Sequence changes in a minibinder against the chemotaxis response regulator CheB

The target was the chemotaxis response regulator CheB from Oxalobacteraceae, possibly a single domain of it.

Target sequence: MEQLQKIATPSTFTCPECQGTLWELREPQPQRFRCHTGHSFMARILGELQHEKAEDAIWAAVRALQEKEQLFASLAAKATAWLHPGAASEYTQKARQAREQAELLKRVLLA

Starting binder sequence: SYIKEAKELLKEIKELIQEVEEELEEAENDKGDDAERAIKILRRILKALQEFYRLLQERYRRIQAAQ

Predicted structure:
Amino acid sequence: MEQLQKIATPSTFTCPECQGTLWELREPQPQRFRCHTGHSFMARILGELQHEKAEDAIWAAVRALQEKEQLFASLAAKATAWLHPGAASEYTQKARQAREQAELLKRVLLA
Amino acid sequence: SYIKEAKELLKEIKELIQEVEEELEEAENDKGDDAERAIKILRRILKALQEFYRLLQERYRRIQAAQ
């Protein structure tokens, strides 16, 4: 196994395959990066993969926020049924917040 | 410019992460029956937002390095 320090300098980027540190190779163009497990990327391809992973991450947040809305809406209905109006109001606000946060993140994706 | 817009987005995501962190702390201190479901969902939100924040920072550092 070749030591990365001999052929590369560390970067602030992480490998999209393994999450390890990416090192920038000292080779002539095109600019390339390599992680400790041997995953290698040209800079342009790395940017495309990172964009894809960013979209996946924010969609995961949107789905989880929609689940939060559903949970707290259910809890608000239970609190209403058990005559706990203070709790019902709090749960309703949390559900509304989650919905608004999900919509905010969707706008980031569509922009 | 794109850098200014990116910094504003990063700030908004960071603020959202902080809000989720606070809500998670409250849920972890709560003894209610539904706290466990809330904690699981909040952790998923937090993990996804932190991953997005990290990737967005890396993208903008890459763009700046190419200048």
């Amino acid at each position: 196994m070749e030591q990365l320090q001999k052929i590369a300098t560390p970067s602030t980027f992480t490998c999209p395959e393994c999450q390890g540190t990416l090192w920038e190779l000292r080779e002539p163009q095109p600019q390339r990066f390599r992680c400790h497990t041997g995953h290698s990327f040209m800079a342009r391809i790395l940017g495309e993969l990172q964009h894809e992973k960013a979209e996946d991450a924010i969609w995961a947040a949107v789905r989880a926020l929609q689940e939060k809305e559903q949970l707290f809406a259910s809890l608000a209905a239970k609190a209403t049924a058990w005559l706990h109006p203070g709790a019902a109001s709090e749960y309703t606000q949390k559900a509304r917040q989650a919905r608004e946060q999900a919509e905010l993140l969707k706008r980031v994706l569509l922009a | 410019s794109y850098i200014k817009e990116a910094k504003e987005l990063l700030k908004e995501i960071k603020e959202l992460i902080q809000e989720v962190e606070e809500e998670l702390e409250e849920a972890e201190n709560d003894k209610g029956d539904d706290a466990e479901r809330a904690i699981k969902i909040l952790r998923r939100i937090l993990k996804a937002l932190q991953e997005f924040y990290r990737l967005l920072q890396e993208r903008y550092r890459r763009i700046q390095a190419a200048q």

All structures and effects on binding described here were computed, and none was measured.

For p.Ile41Met/p.Arg54Tyr/p.Arg62Asn, the model predicted greatly impaired binding relative to the starting design. All three positions lay on the binder's second helix. Ile41 had packed against target Glu67, Lys68 and Leu71, Arg54 had hydrogen-bonded to target Thr14, and Arg62 had rested on target Phe13 while bonding to the backbone of Ala43. The variant could not be placed reliably on the target, so its new contacts and the share of each change in the loss were unknown.

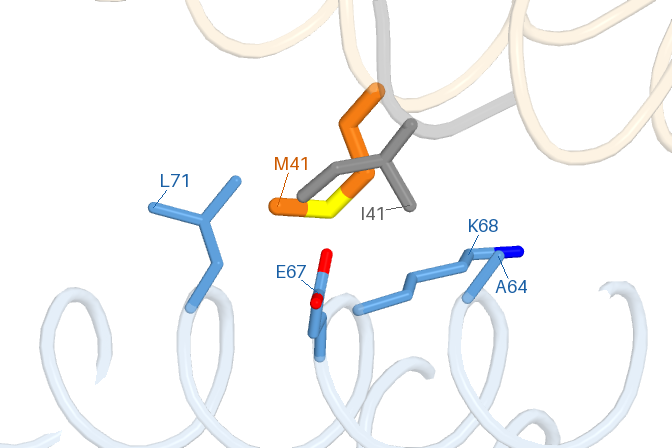
Binder p.Ile41Met beside target Ala64, Glu67, Lys68 and Leu71, with the old side chain gray, the new one orange and target residues blue. Only one of the repeated predictions is pictured each time, with dashes for its possible hydrogen bonds; the text follows the consensus of the predictions, so the two can differ.

When p.Ala38Met was compared with the starting design, the computed effect on binding was essentially flat. Ala38, on the second helix, had only grazed target Leu71 and Phe72, whereas the longer methionine packed against both. This nonpolar patch evidently had room for a larger side chain, but the contacts did not explain why filling it brought no gain. Alanine was retained.

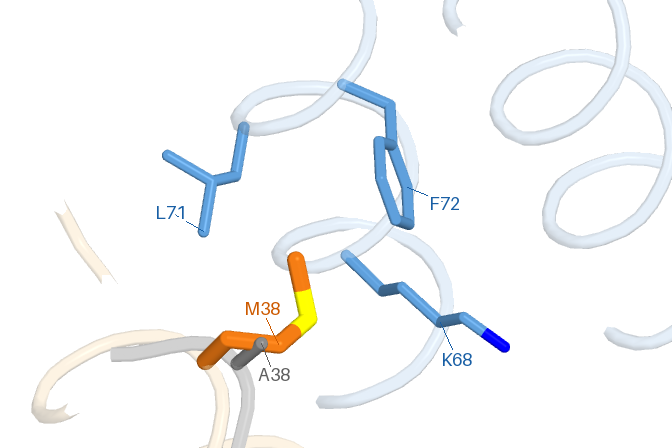
Binder p.Ala38Met beside target Lys68, Leu71 and Phe72.

With p.Arg59Glu in place, the starting design was predicted to be outperformed as a binder. Arg59, late in the second helix, had lightly touched target His51, while the glutamate brushed target Ile45, Leu46 and Gly47. Neighboring binder Glu58 lost its packing on target Phe13. Reversing the charge may have suited the local electrostatics, although these faint contacts offered no clear explanation. The variant became the best design so far.

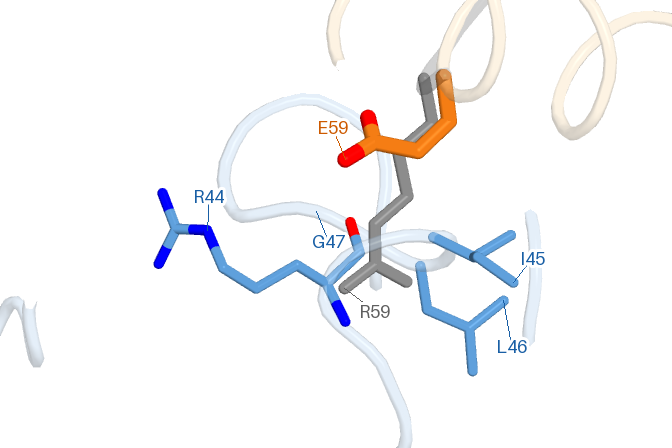
Binder p.Arg59Glu near target Arg44, Ile45, Leu46 and Gly47, with the old binder laid onto the new pose.

Modelling of p.Glu58Phe indicated impaired binding relative to the best design so far. Glu58 had been at the fringe of target Gln50, and the new ring packed against target Phe13 and Phe33. Binder Arg54 gained a hydrogen bond to the backbone of target Thr12, but at the other end of the helix binder Asp34 lost its salt bridge to target Lys78. The aromatic contact may thus have shifted the helix at a cost elsewhere. The change was not kept.

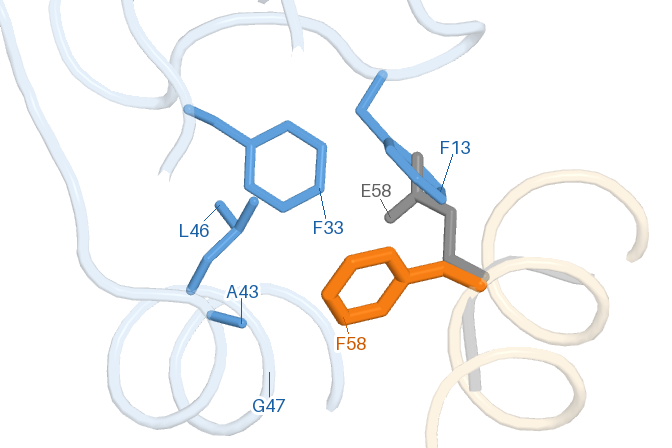
Binder p.Glu58Phe near target Phe13, Phe33, Ala43, Leu46 and Gly47, with the old binder laid onto the new pose.

For p.Glu26Arg/p.Arg37Lys/p.Phe52His, the computed outcome was strongly negative for binding. On the first helix, Glu26 had lightly touched target Lys94, and the like-charged arginine made no lasting contact. On the second, Lys37 packed on target Leu71 as Arg37 had. Phe52 had covered target Ala54 and Ile58, while histidine kept the Ile58 contact and hydrogen-bonded to the Ala54 backbone. Binder Glu58 regained contacts with target Phe13 and Thr14. A polar ring on a nonpolar patch and a positive charge near Lys94 were both plausible liabilities, but neither was isolated.

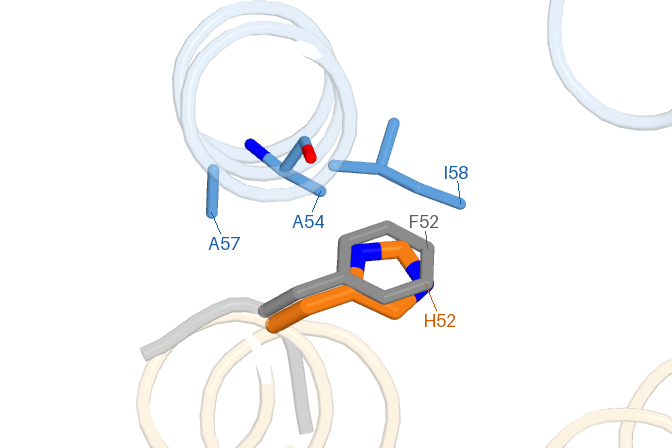
Binder p.Phe52His beside target Ala54, Ala57 and Ile58, with the old binder laid onto the new pose.

Set against p.Glu23Trp/p.Asp34Ile/p.Ala38Ile, the best design so far was predicted to remain by far the better binder. Binder Glu23, on the first helix, had formed a salt bridge with target Lys68, and Asp34 had formed one with target Lys78 while packing on Leu75. Ala38 had made only light contact. No dependable pose emerged for the variant. Replacing both acids with nonpolar residues may have left the lysines without partners, though an effect of the branched Ile38 could not be excluded.

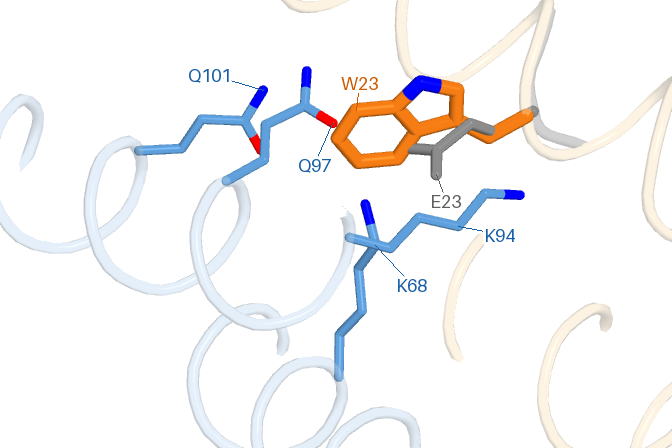
Binder p.Glu23Trp near target Lys68, Lys94, Gln97 and Gln101, with the variant laid onto the earlier design's pose.

The prediction for p.Arg44Gly/p.Ile45Arg/p.Leu49Phe was severely impaired binding. In the middle of the second helix, Arg44 had packed on target Ala64 and paired with Glu67, Ile45 had fitted against target Ala64, Leu65 and Lys68, and Leu49 had contacted target Ala61 and Leu105. The variant's position on the target was uncertain. Glycine could not form the salt bridge and tends to weaken helices, arginine brought charge to a largely nonpolar site beside a lysine, and phenylalanine added bulk. Any of these could have contributed.

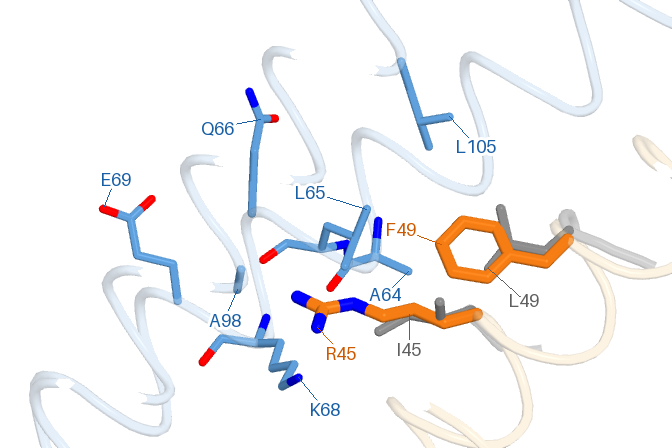
Binder p.Ile45Arg/p.Leu49Phe near target Ala64, Leu65, Lys68 and Leu105, with the variant laid onto the earlier design's pose.

Compared with the best design so far, p.Asp34Asn/p.Arg37Lys/p.Ile41Lys was computed to be strongly unfavorable for binding. Binder Asp34 had paired with target Lys78, Arg37 had lain on target Leu71, and Ile41 had packed across target Glu67, Lys68 and Leu71. The model found no convincing arrangement for the complex. Removing an acid and adding a lysine made the binder more positive opposite target Lys68 and Lys78, which may have discouraged association.

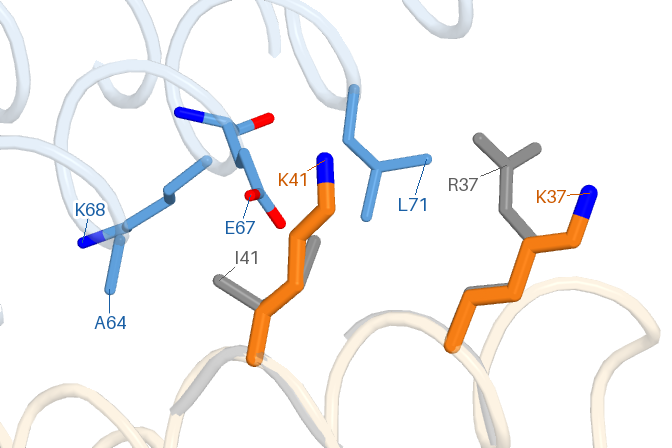
Binder p.Ile41Lys/p.Arg37Lys near target Ala64, Glu67, Lys68 and Leu71, with the variant laid onto the earlier design's pose.

Once p.Val20Asn/p.Leu55Ile/p.Gln64Met was introduced, the best design so far was predicted to be surpassed. Val20, on the first helix, had made no stable contact, but the asparagine amide hydrogen-bonded to target Lys68 and Gln101. Ile55 packed on target Lys53 and Ala54 as the leucine had, and binder position 64 engaged the target with neither side chain. Binder Glu58 also gained packing on target Phe13 and a bond to the Thr14 backbone. The Asn20 bonds offered a plausible explanation, although that change was not examined alone. All three changes were carried forward.

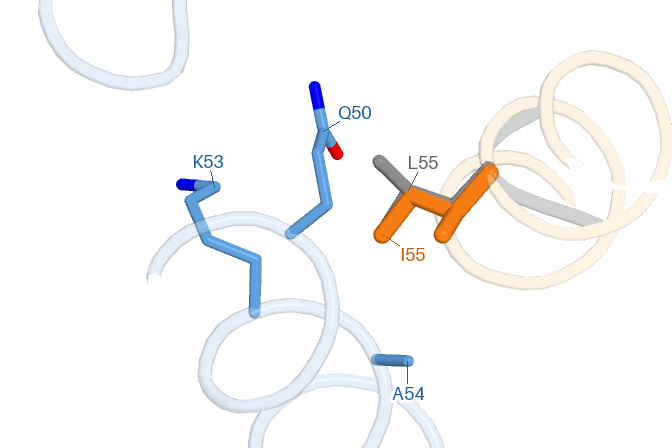
Binder p.Leu55Ile beside target Gln50, Lys53 and Ala54, with the old binder laid onto the new pose.

For p.Asn20Phe/p.Glu23Arg/p.Glu58Arg, modelled binding was greatly impaired. Binder Asn20 had bonded to target Lys68 and Gln101, Glu23 had paired with Lys68 and packed on Lys94, and Glu58 had contacted target Phe13, Thr14 and Gln50. No reliable pose was obtained. Phenylalanine could not reproduce the amide's hydrogen bonds, and Arg23 would have faced two lysines, so the loss may have reflected a poorer polar match along the first helix, with or without a contribution from Arg58.

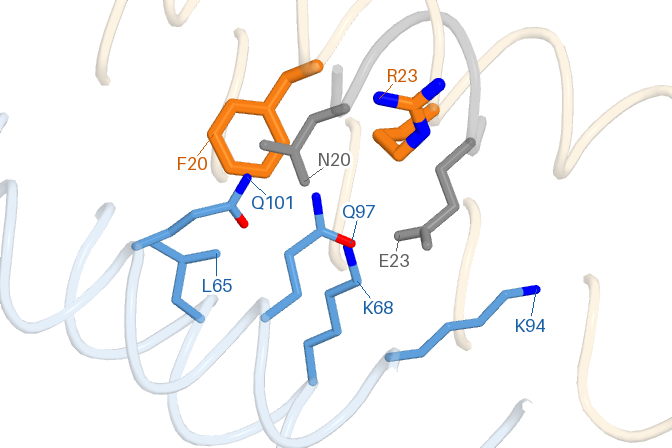
Binder p.Asn20Phe/p.Glu23Arg near target Leu65, Lys68, Lys94, Gln97 and Gln101.

The computed effect of p.Leu9Val/p.Leu42Trp/p.Glu51Tyr on binding was strongly negative. Val9 kept the leucine's contact with target Val108. Trp42 extended the leucine's packing on target Lys68 to Leu71 and Phe72, and Tyr51 exchanged the glutamate's contact with target Ala57 for Thr14, Gln19 and Lys53. Binder Arg54 switched its hydrogen bond from the side chain of target Gln19 to the backbone. Meanwhile, binder Asn20 lost its bond to target Gln101, and Glu26 lost a salt bridge to target Lys94. The larger rings reached more of the target but may have displaced the first helix from its polar partners.

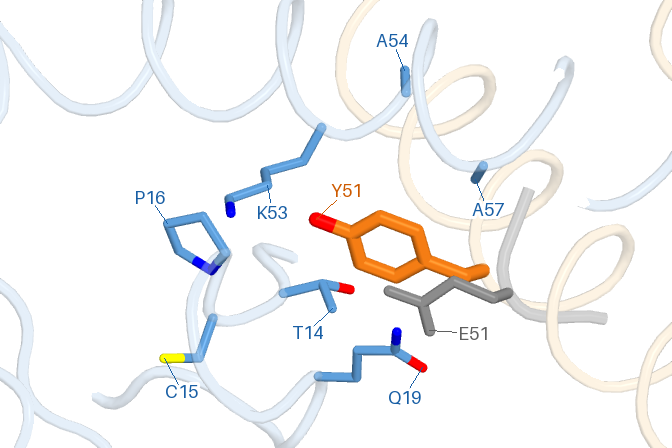
Binder p.Glu51Tyr near target Thr14, Gln19, Lys53, Ala54 and Ala57.

Against p.Leu16Arg/p.Glu23Arg/p.Ile41Thr, the best design so far was expected to stay much the stronger binder. Binder Leu16, on the first helix, had packed on target Gln101 and Leu105, Glu23 had engaged target Lys68 and Lys94, and Ile41 had lain across target Glu67, Lys68 and Leu71. The variant again lacked a trustworthy pose. Arg16 put a charge at a partly nonpolar site, Arg23 repeated the charge reversal, and Thr41 offered less packing surface, but their effects could not be separated.

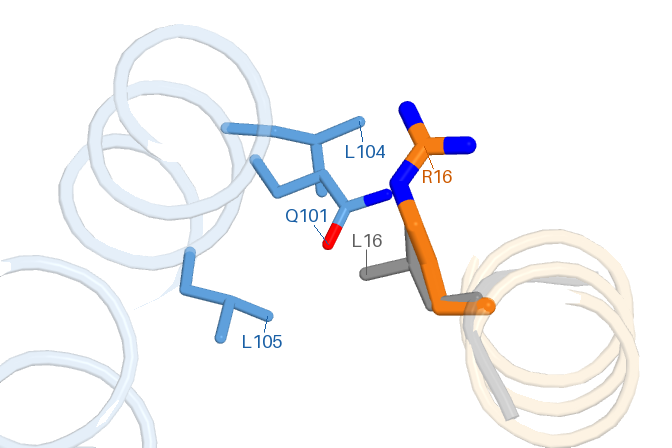
Binder p.Leu16Arg near target Gln101, Leu104 and Leu105, with the variant laid onto the earlier design's pose.

Modelling of p.Leu49Tyr/p.Glu51Ala/p.Arg62Gln pointed to greatly impaired binding. Leu49 had packed on target Ala61 and Leu105, whereas tyrosine packed on Ala61 and Leu65 and hydrogen-bonded to Gln101. Ala51 kept only a trace of the glutamate's contact with target Ala57, and Gln62 lay on target Phe13 as the arginine had. On the first helix, Leu16 lost its packing on target Leu105, and Glu19 and Asn20 lost their bonds to target Gln101 and Lys68, respectively. This suggested that the tyrosine crowded the space where both binder helices met the target, though it was not tested alone.

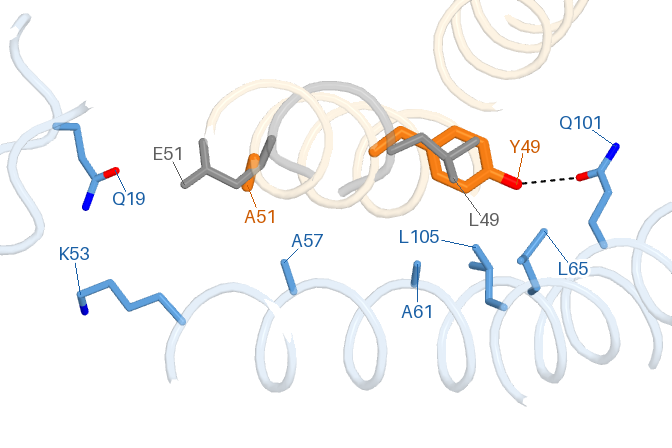
Binder p.Leu49Tyr/p.Glu51Ala near target Ala57, Ala61, Leu65, Gln101 and Leu105.

When p.Ala38Met was made in the current best design, the computed outcome was about neutral for binding. Methionine again turned the alanine's light touch on target Leu71 and Phe72 into packing, and this time binder Glu26 lost its salt bridge to target Lys94. The two effects may have offset each other, although the same change had also brought no gain in the starting design. It was not adopted.

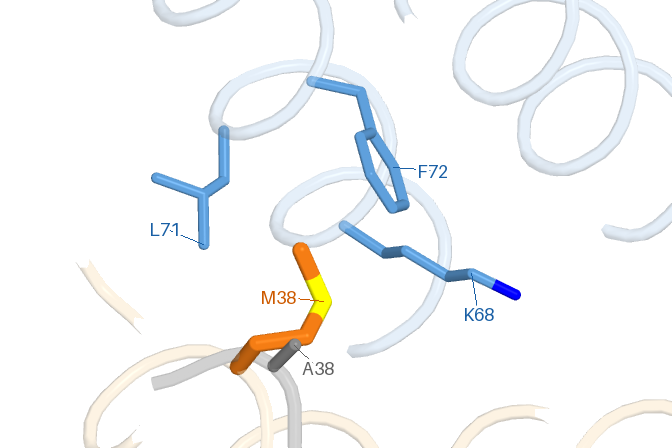
Binder p.Ala38Met beside target Lys68, Leu71 and Phe72.

With p.Leu16Met/p.Glu23Asp/p.Arg54Ile, the best design so far was predicted to be outperformed. The flexible Met16 kept the leucine's contacts with target Gln101 and Leu105 and also reached Leu104. Glu23 had formed a salt bridge only with target Lys68, whereas the shorter Asp23 paired with both Lys68 and Lys94. Ile54 gave up the arginine's hydrogen bonds to target Thr14 and Gln19 and made no persistent contact, and binder Glu58 no longer packed on target Phe13. The gains on the first helix may have outweighed these losses. The three changes were kept together.

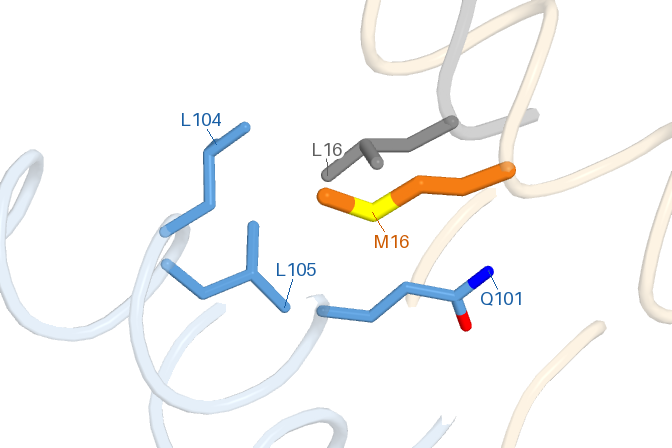
Binder p.Leu16Met beside target Gln101, Leu104 and Leu105.

For p.Glu19Lys/p.Glu26Asp/p.Ile41Thr, the model predicted essentially unaltered binding. Binder Glu19 had hydrogen-bonded to target Gln101, which the lysine only skimmed, while Asp26 preserved the glutamate's salt bridge with target Lys94. Thr41 lost the isoleucine's contact with target Leu71 but still packed on Glu67 and Lys68 and added a hydrogen bond to Glu67. Binder Ala38 gained packing on target Phe72. Threonine was therefore tolerated in this setting, hinting that the arginines had been the larger problem in p.Leu16Arg/p.Glu23Arg/p.Ile41Thr. These changes were not carried forward.

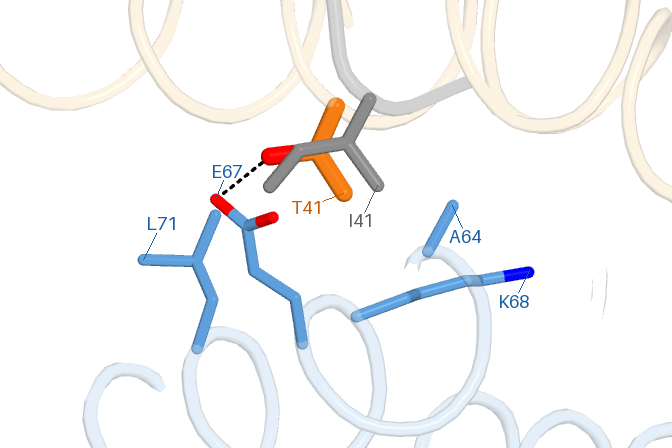
Binder p.Ile41Thr beside target Ala64, Glu67, Lys68 and Leu71.

The best design overall carried p.Leu16Met/p.Val20Asn/p.Glu23Asp/p.Arg54Ile/p.Leu55Ile/p.Arg59Glu/p.Gln64Met. It was predicted to bind far better than the starting design, and its interface was modelled with confidence.

Final binder sequence: SYIKEAKELLKEIKEMIQENEEDLEEAENDKGDDAERAIKILRRILKALQEFYIILQEEYRRIMAAQ

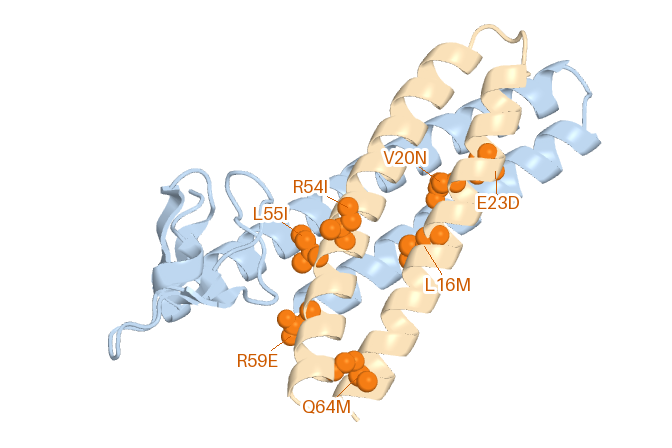
The whole final complex, with the target pale blue, the binder pale orange and side chains that differ from the start shown as orange spheres.

Taken together, the predictions favored a nonpolar stripe on the binder's second helix, formed by Ile41, Leu42, Ile45, Ala48, Leu49, Phe52 and Ile55, lying along the target helix from Lys53 to Leu71. On the first helix, Leu9 and Met16 covered target Leu104, Leu105 and Val108. Around this core, the favored design placed acids at binder positions 23, 26 and 34 opposite target Lys68, Lys94 and Lys78, an arginine at 44 opposite target Glu67, and a small amide at 20 between target Lys68 and Gln101. Glutamate was preferred to arginine at binder position 59, whereas the bonds made by Arg54 appeared dispensable and extra packing at 38 brought no benefit. The predictions disfavored phenylalanine at 58 and, on the evidence of combined changes only, positive charges facing the target's lysines, charged or polar residues at 16, 45 and 52, and bulky rings at 20, 23, 42, 49 and 51.